User: The target is a DUF3617 family protein from Paracoccaceae.

Target sequence: MKRYILATALLASPVFAEVPPWVGIWTADPDWCQYAELIGGHDPAPIRITQTEVSGLENNCSITGVRSNAQKQYWELTLSCSGEGEQYQDTALLMLDGDDTLWRWFGRGDPFKFIRCEG

Starting antibody Fv, numbered sequentially along each chain: VH: QVQLKQSGPGLVQPSQSLSITCTVSGFSLTKFNIHWVRQSPGKGLEWLGVIYVNGETDYNTPFTSRLSINKDNSKSQVFFKMNSLQSNDTAIYYCARKRGEFSSGLAYWGQGTLVTVSA VL: DILLTQSPVILSVSPGERVSFSCRASQSVSQYLHWYQQRTNGSPRLLIKYANMLLDGIPSRFSGSGSGTDFTLSINSVESEDIADYYCQQRFSGISTFGAGTKLELK

A model of the two together, with the target as the first chain:
Amino acid sequence: MKRYILATALLASPVFAEVPPWVGIWTADPDWCQYAELIGGHDPAPIRITQTEVSGLENNCSITGVRSNAQKQYWELTLSCSGEGEQYQDTALLMLDGDDTLWRWFGRGDPFKFIRCEG
Amino acid sequence: QVQLKQSGPGLVQPSQSLSITCTVSGFSLTKFNIHWVRQSPGKGLEWLGVIYVNGETDYNTPFTSRLSINKDNSKSQVFFKMNSLQSNDTAIYYCARKRGEFSSGLAYWGQGTLVTVSA
Amino acid sequence: DILLTQSPVILSVSPGERVSFSCRASQSVSQYLHWYQQRTNGSPRLLIKYANMLLDGIPSRFSGSGSGTDFTLSINSVESEDIADYYCQQRFSGISTFGAGTKLELK
Repeated sequence: MKRYILATALLASPVFAEVPPWVGIWTADPDWCQYAELIGGHDPAPIRITQTEVSGLENNCSITGVRSNAQKQYWELTLSCSGEGEQYQDTALLMLDGDDTLWRWFGRGDPFKFIRCEG
Repeated sequence: QVQLKQSGPGLVQPSQSLSITCTVSGFSLTKFNIHWVRQSPGKGLEWLGVIYVNGETDYNTPFTSRLSINKDNSKSQVFFKMNSLQSNDTAIYYCARKRGEFSSGLAYWGQGTLVTVSA
Repeated sequence: DILLTQSPVILSVSPGERVSFSCRASQSVSQYLHWYQQRTNGSPRLLIKYANMLLDGIPSRFSGSGSGTDFTLSINSVESEDIADYYCQQRFSGISTFGAGTKLELK
């Protein structure tokens, strides 16, 4: 039940010559960085954002679109997600503060603060 | 349908061991961690430990010397063993699972196993 | 260990009233605070994850707020089926811990 319709996702996937700054392993606590290879199977765990996927917290999503402001400080990611046996569309709002801090809003309440995992 | 079914209640004499089997259905133990929580009148809800998908465990500090959690993925069973029970170990013991692969919180709970430690 | 202090111990309200449950952490848990309902003779039921994210199937009269150390669960119009004990749980740092609970009863 986690399968997406592949043809649609591939046409919409953004591929960049340079790696976007929001790509990385992001965590609420640096001690969780050791669990980067266990995202989805360990509690706690960081989230992983690649050029094509967002994985963590509640779901695994393909990135199907990216918009940003002219100053490259915030991004709106369009997501095609699966979670708990359902397929759905979602949006992630990301805001970078410097090189190492990411704020992510899940559509309600306060945004989540993350710090970048080092290597 | 996700279900966690626990072996039945036990009357345990002081200093004896407790064994509970949690049999799961509707999901694979290769994809989800299983947590153990107990509930007693004196201490309320207490997290006891977790067995991760890879078979590693973490235990709450007071229990590290007497708690052992193991599993058999092929039989869909998790085995909880606690040694040296005393009267203050009288409680309802639960196995529980998070919702979805990436969810947080314990959304699925077994029915509970009442364990009474006699005088 | 992070201590979670729930208050009050008992809330007595009339049907239809708004009620709020408090959970205070001894140190920041960020947004990694979850709320459970437990009815008499039942297993705990997860209501809210991550302070404010309502699980599917939970009535919209339930809501959660807060971050850091101070958290609130609210029911905007209490119904008889809401009679239960309510617990908060943190899963941010160290060993996961629970609050002692708040009992909701109707007058």

Model: All structures and binding effects here are predictions from modelled interfaces, not measurements.

User: Light-chain Q31, in CDR-L1, hydrogen-bonds to the target's D110 backbone and rests against F112. Does Q31Y make this a better binder?

Model: No, it is predicted to be worse. The variant cannot be placed confidently on the target, so its contacts are unknown. A bulky ring may be unable to reproduce glutamine's backbone hydrogen bond.

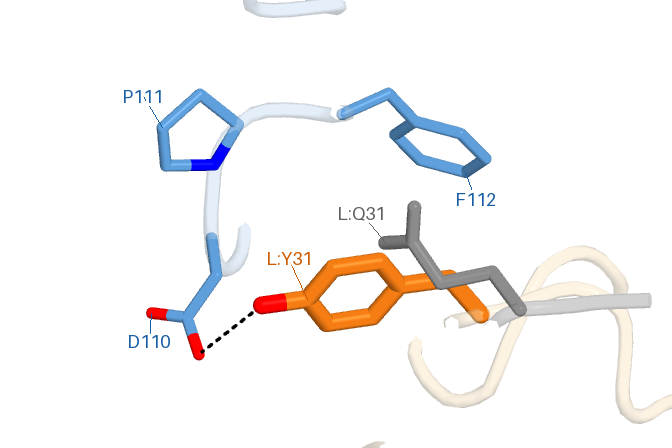
Light-chain Q31Y near target D110, P111 and F112, with the old side chain gray, the new one orange and target residues blue. Here and below, any dashes link polar atoms that lie close in one sampled model; the text counts only contacts that most of the models share.

User: Heavy-chain E101, in CDR-H3, only grazes target G40 and G41. What is your best estimate for E101Q?

Model: It strengthens binding, by this estimate, and becomes the template. Q101 settles against G40, and light-chain Y50 gains packing and a hydrogen bond with target E58. Removing a negative charge probably helps at a site rich in acidic residues.

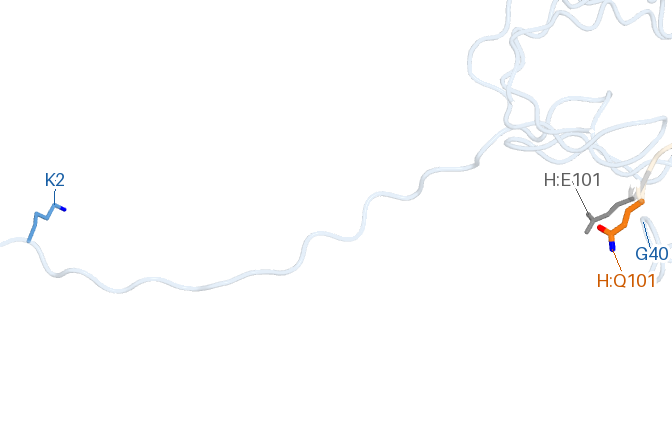
Heavy-chain E101Q with target K2 and G40.

User: Heavy-chain Y52, in CDR-H2, lies against target H42 and D43 and hydrogen-bonds to the D43 backbone. Is the binder improved by Y52V?

Model: It appears not; predicted binding worsens greatly, and no reliable pose emerges. Valine is short and has no polar group, so it may leave this loop without a hydrogen-bonding partner.

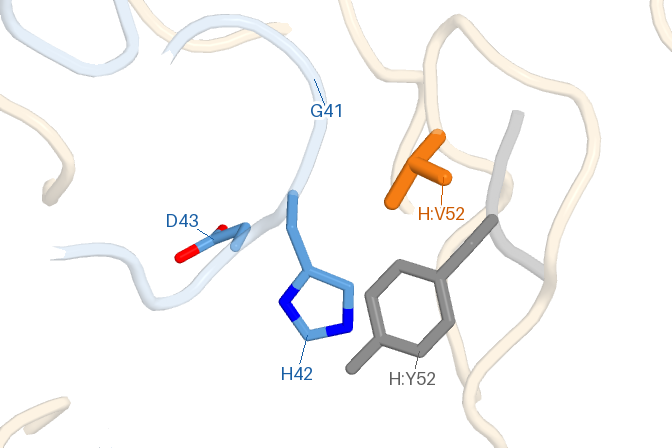
Heavy-chain Y52V beside target G41, H42 and D43.

User: Light-chain R91, in CDR-L3, presses against target D43 and forms a salt bridge with it. If the template acquires R91N, which way would binding move?

Model: Downward, most likely. N91 holds no lasting contact with the target, presumably lacking both arginine's reach and its charge. Light-chain Y50 gains a hydrogen bond to the target's L57 backbone, which apparently does not compensate.

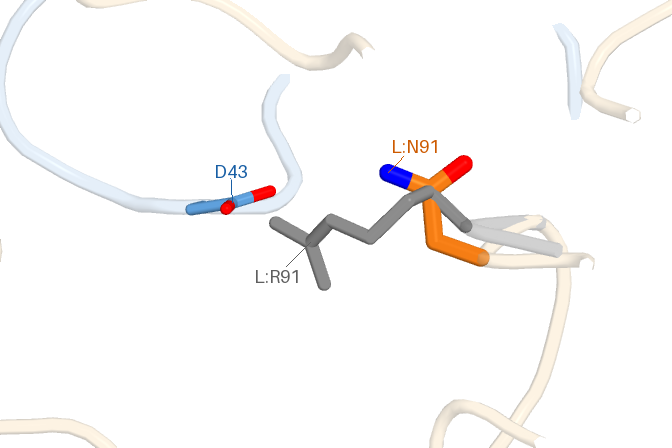
Light-chain R91N and target D43.

User: Heavy-chain F102, in CDR-H3, contacts target I39, G40, S55, G56 and E58 through N60, with a backbone hydrogen bond to E58. Light-chain Q31 still meets target D110 and F112. Does F102R/Q31Y make a better binder?

Model: No, a far worse one is predicted, with no trustworthy pose. Q31Y alone does less harm, which suggests that arginine adds to the damage, perhaps because a long, charged side chain fits poorly against these glycine-containing loops.

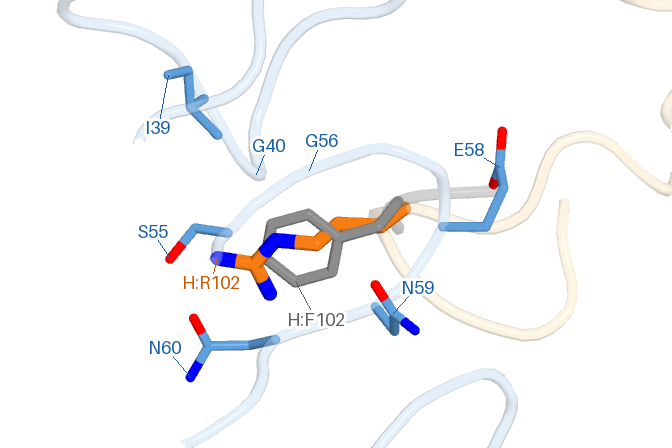
Heavy-chain F102R with target I39, G40, S55, G56, E58, N59 and N60.

User: Heavy-chain N33, in CDR-H1, hydrogen-bonds to the target's G41 backbone, and heavy-chain S103, in CDR-H3, to target E58. Would N33M/S103P strengthen, weaken or preserve binding?

Model: Weaken it, by this estimate. M33 lies against target H42 and D43, and P103 against W32, but the pose shifts. Heavy-chain K98 gains packing with D43, while F102 loses I39, G40 and its backbone bond to E58. Trading two hydrogen bonds for nonpolar contacts may be the cost, and proline may reshape the loop, but neither change is isolated.

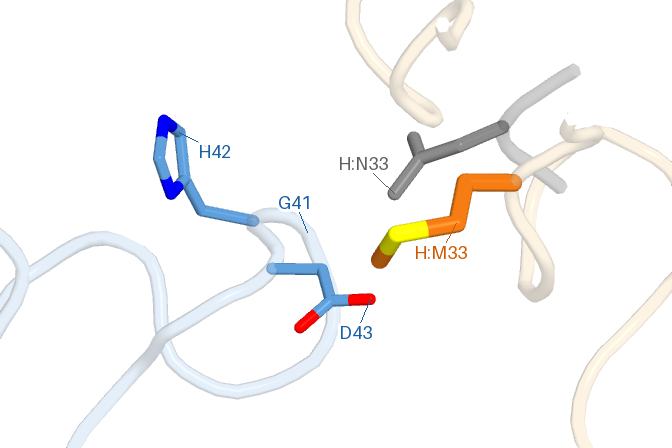
Heavy-chain N33M beside target G41, H42 and D43.

User: Heavy-chain V53, in CDR-H2, sits against target G41, and light-chain F92, in CDR-L3, against target W32. Is the binder improved by V53F/F92Y?

Model: It appears not; modelled binding worsens. F53 still meets G41, while Y92 keeps W32 and adds packing and a hydrogen bond with D29. These contacts do not explain the decline, and either change could be responsible.

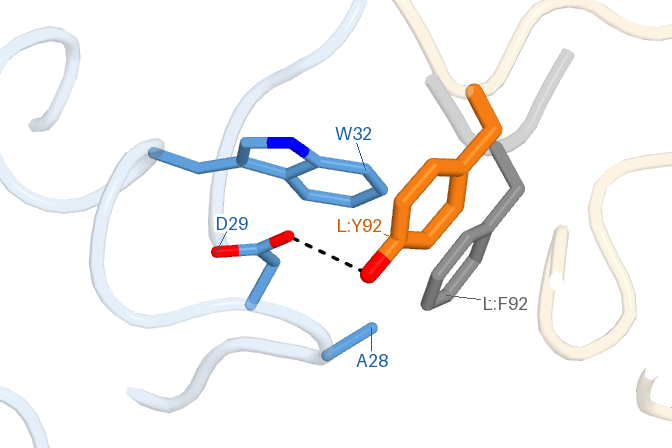
Light-chain F92Y with target A28, D29 and W32.

User: Heavy-chain N33 bonds to the target's G41 backbone, and heavy-chain F102 spans the target loops around G40 and E58. Which way would binding move with N33D/F102L?

Model: Downward, most likely. D33 has no stable target contact, and heavy-chain V53 loses G41. L102 keeps most of phenylalanine's contacts, including the E58 backbone bond, but not S55 or N60. Aspartate adds negative charge and cannot donate asparagine's hydrogen bond, a plausible cause, although leucine may contribute.

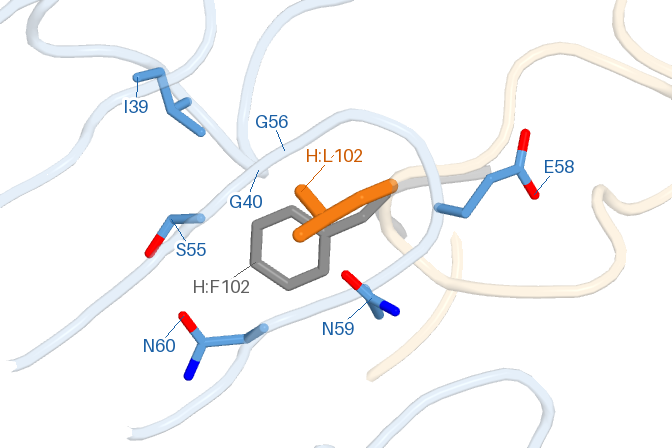
Heavy-chain F102L with target I39, G40, S55, G56, E58, N59 and N60.

User: Light-chain G94, in CDR-L3, just brushes target P44. Does G94K make this a better binder?

Model: Yes, it is predicted to, and it joins E101Q in the template. K94 lies along target Y35 and hydrogen-bonds to it. Lysine's length probably lets it reach a helix that glycine cannot, and its charge may suit the acidic surroundings.

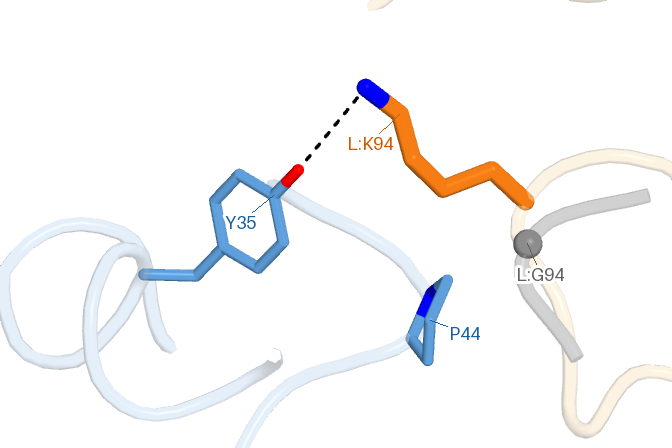
Light-chain G94K near target Y35 and P44.

User: Heavy-chain S104, in CDR-H3, makes only glancing contact with target D43. What is your estimate for S104R?

Model: It weakens binding, by this estimate. R104 reaches target W32 and P44 and hydrogen-bonds to the A45 backbone, while its own backbone bonds to E58. Heavy-chain K98 gains a salt bridge with D43, but light-chain R91 loses its packing and backbone hydrogen bond there. The new arginine may crowd out a more useful one.

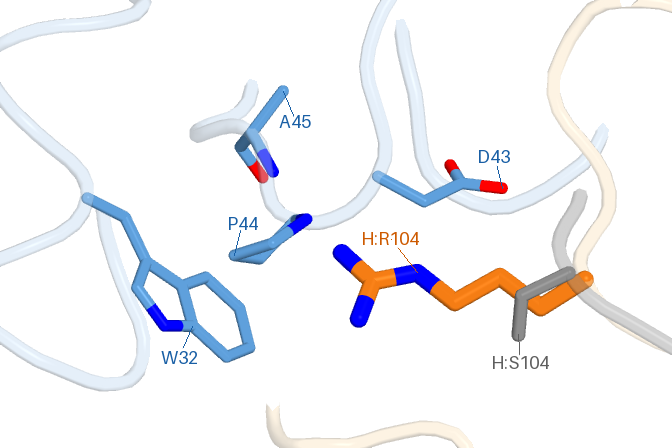
Heavy-chain S104R among target W32, D43, P44 and A45.

User: Heavy-chain Y108, in CDR-H3, hydrogen-bonds to target E84. Is the binder improved by Y108D?

Model: It appears not; predicted binding worsens. D108 makes no consistent target contact, heavy-chain V53 loses target G41, and light-chain Y32 loses target F112. A short, negative side chain probably cannot replace the hydroxyl's bond and may repel E84.

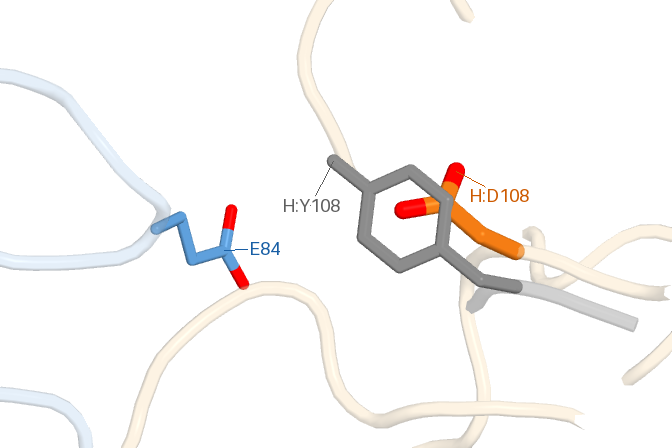
Heavy-chain Y108D and target E84.

User: Heavy-chain F102 still spans the target loops around G40 and E58, and light-chain N52, in CDR-L2, touches target R108. If the template acquires F102G/N52F, where would binding go?

Model: Upward, most likely, and both changes enter the template. F52 nestles against target F106, R108, G109 and F112, with its backbone bonding to R108. G102 gives up the ring's contacts and forms a backbone hydrogen bond with target G56. Heavy-chain F32 gains target E84, and K98 gains packing and a salt bridge with D43. Meanwhile, heavy-chain Q101 loses G40, light-chain Y32 loses F112, and light-chain R91 loses its bond to the D43 backbone.

The new ring plausibly suits the target's aromatic patch, and glycine may let CDR-H3 resettle, but the credit cannot be divided.

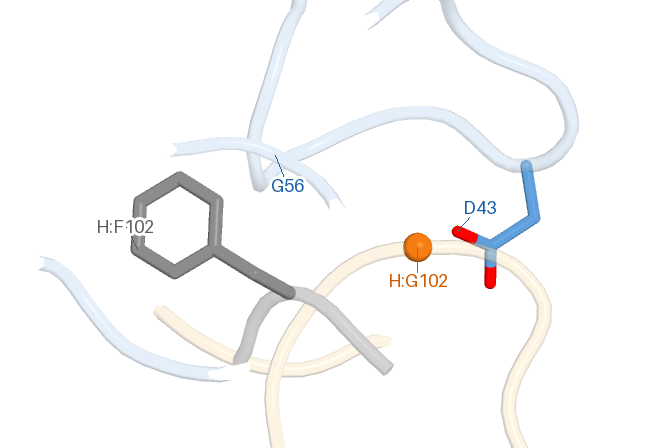
Heavy-chain F102G with target D43 and G56, the old binder overlaid on the new pose.

User: Light-chain D56, in CDR-L2, sits close to the like-charged target E86. Does D56T make this a better binder?

Model: No, it is predicted to be about the same, so the template keeps D56. T56 hydrogen-bonds to E86, but heavy-chain F32 loses target E84 and heavy-chain Q101 loses target N59. Those losses may offset the relief of repulsion.

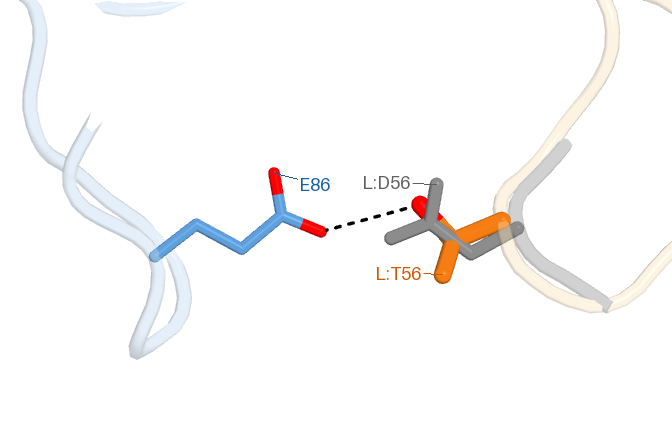
Light-chain D56T and target E86.

User: Heavy-chain Y52 now rests on target H42 and bonds to the D43 backbone. Would Y52D strengthen, weaken or preserve binding?

Model: Roughly preserve it, by this estimate, and the template keeps Y52. D52 hydrogen-bonds to target H42. Heavy-chain H35 gains a hydrogen bond to D43, and heavy-chain V53 and Q101 gain backbone bonds to G41 and G40, respectively. Heavy-chain F32 loses E84, and N33 loses its bond to G41. Given valine's result on an earlier template, hydrogen bonding may matter more here than the ring.

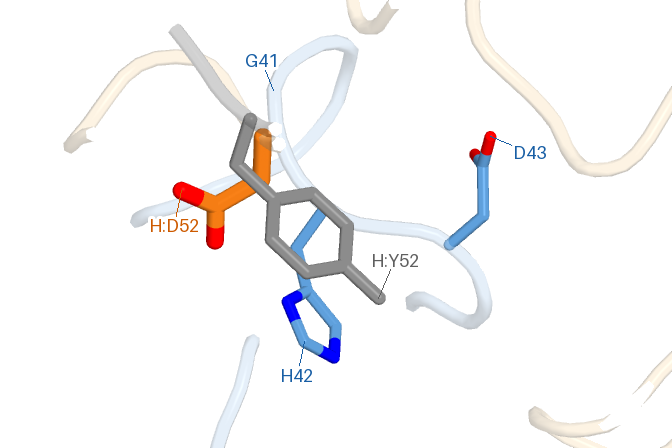
Heavy-chain Y52D beside target G41, H42 and D43.

User: Which design comes out best overall?

Model: The one carrying heavy-chain E101Q/F102G and light-chain N52F/G94K. It is predicted to bind far better than the start, with a confidently modelled interface.

Final sequence: VH: QVQLKQSGPGLVQPSQSLSITCTVSGFSLTKFNIHWVRQSPGKGLEWLGVIYVNGETDYNTPFTSRLSINKDNSKSQVFFKMNSLQSNDTAIYYCARKRGQGSSGLAYWGQGTLVTVSA VL: DILLTQSPVILSVSPGERVSFSCRASQSVSQYLHWYQQRTNGSPRLLIKYAFMLLDGIPSRFSGSGSGTDFTLSINSVESEDIADYYCQQRFSKISTFGAGTKLELK

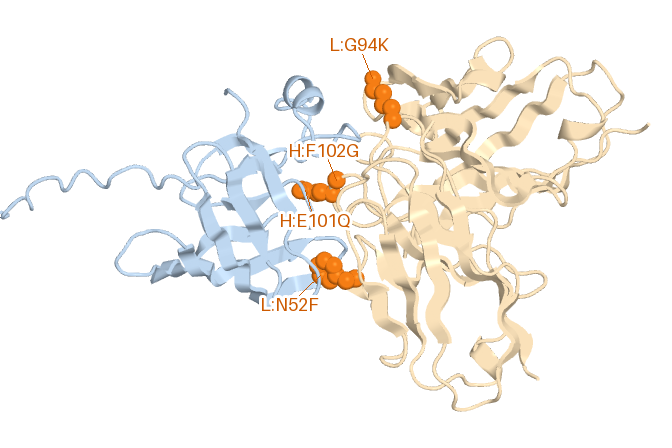
The final complex, with the target pale blue, the binder pale orange and the side chains that differ from the start as orange spheres.

User: What does this target want from a binder?

Model: The predictions favor well-placed positive charges: light-chain R91 and heavy-chain K98 at target D43, heavy-chain R97 and R99 at E84 and E86, and light-chain K49 at E58.

They favor hydrogen-bonding side chains at heavy-chain 33 and 52 for the target's G41–D43 loop, at heavy-chain 108 near E84, and at light-chain 31 for the D110 backbone. Neutral glutamine suits heavy-chain 101, and lysine at light-chain 94 reaches target Y35.

Aromatic and hydrophobic residues cover the target's rings: light-chain Y32 and F92 at W32, and Y50, F52 and M53 around F106 and F112. F52 is supported only together with heavy-chain G102.

The predictions disfavor acids at heavy-chain 101 and 108, valine at heavy-chain 52, tyrosine at light-chain 31 and asparagine at light-chain 91. Arginine is also disfavored at heavy-chain 104 and probably 102, so extra charge or contact seems useful only where it fits alongside the existing interactions.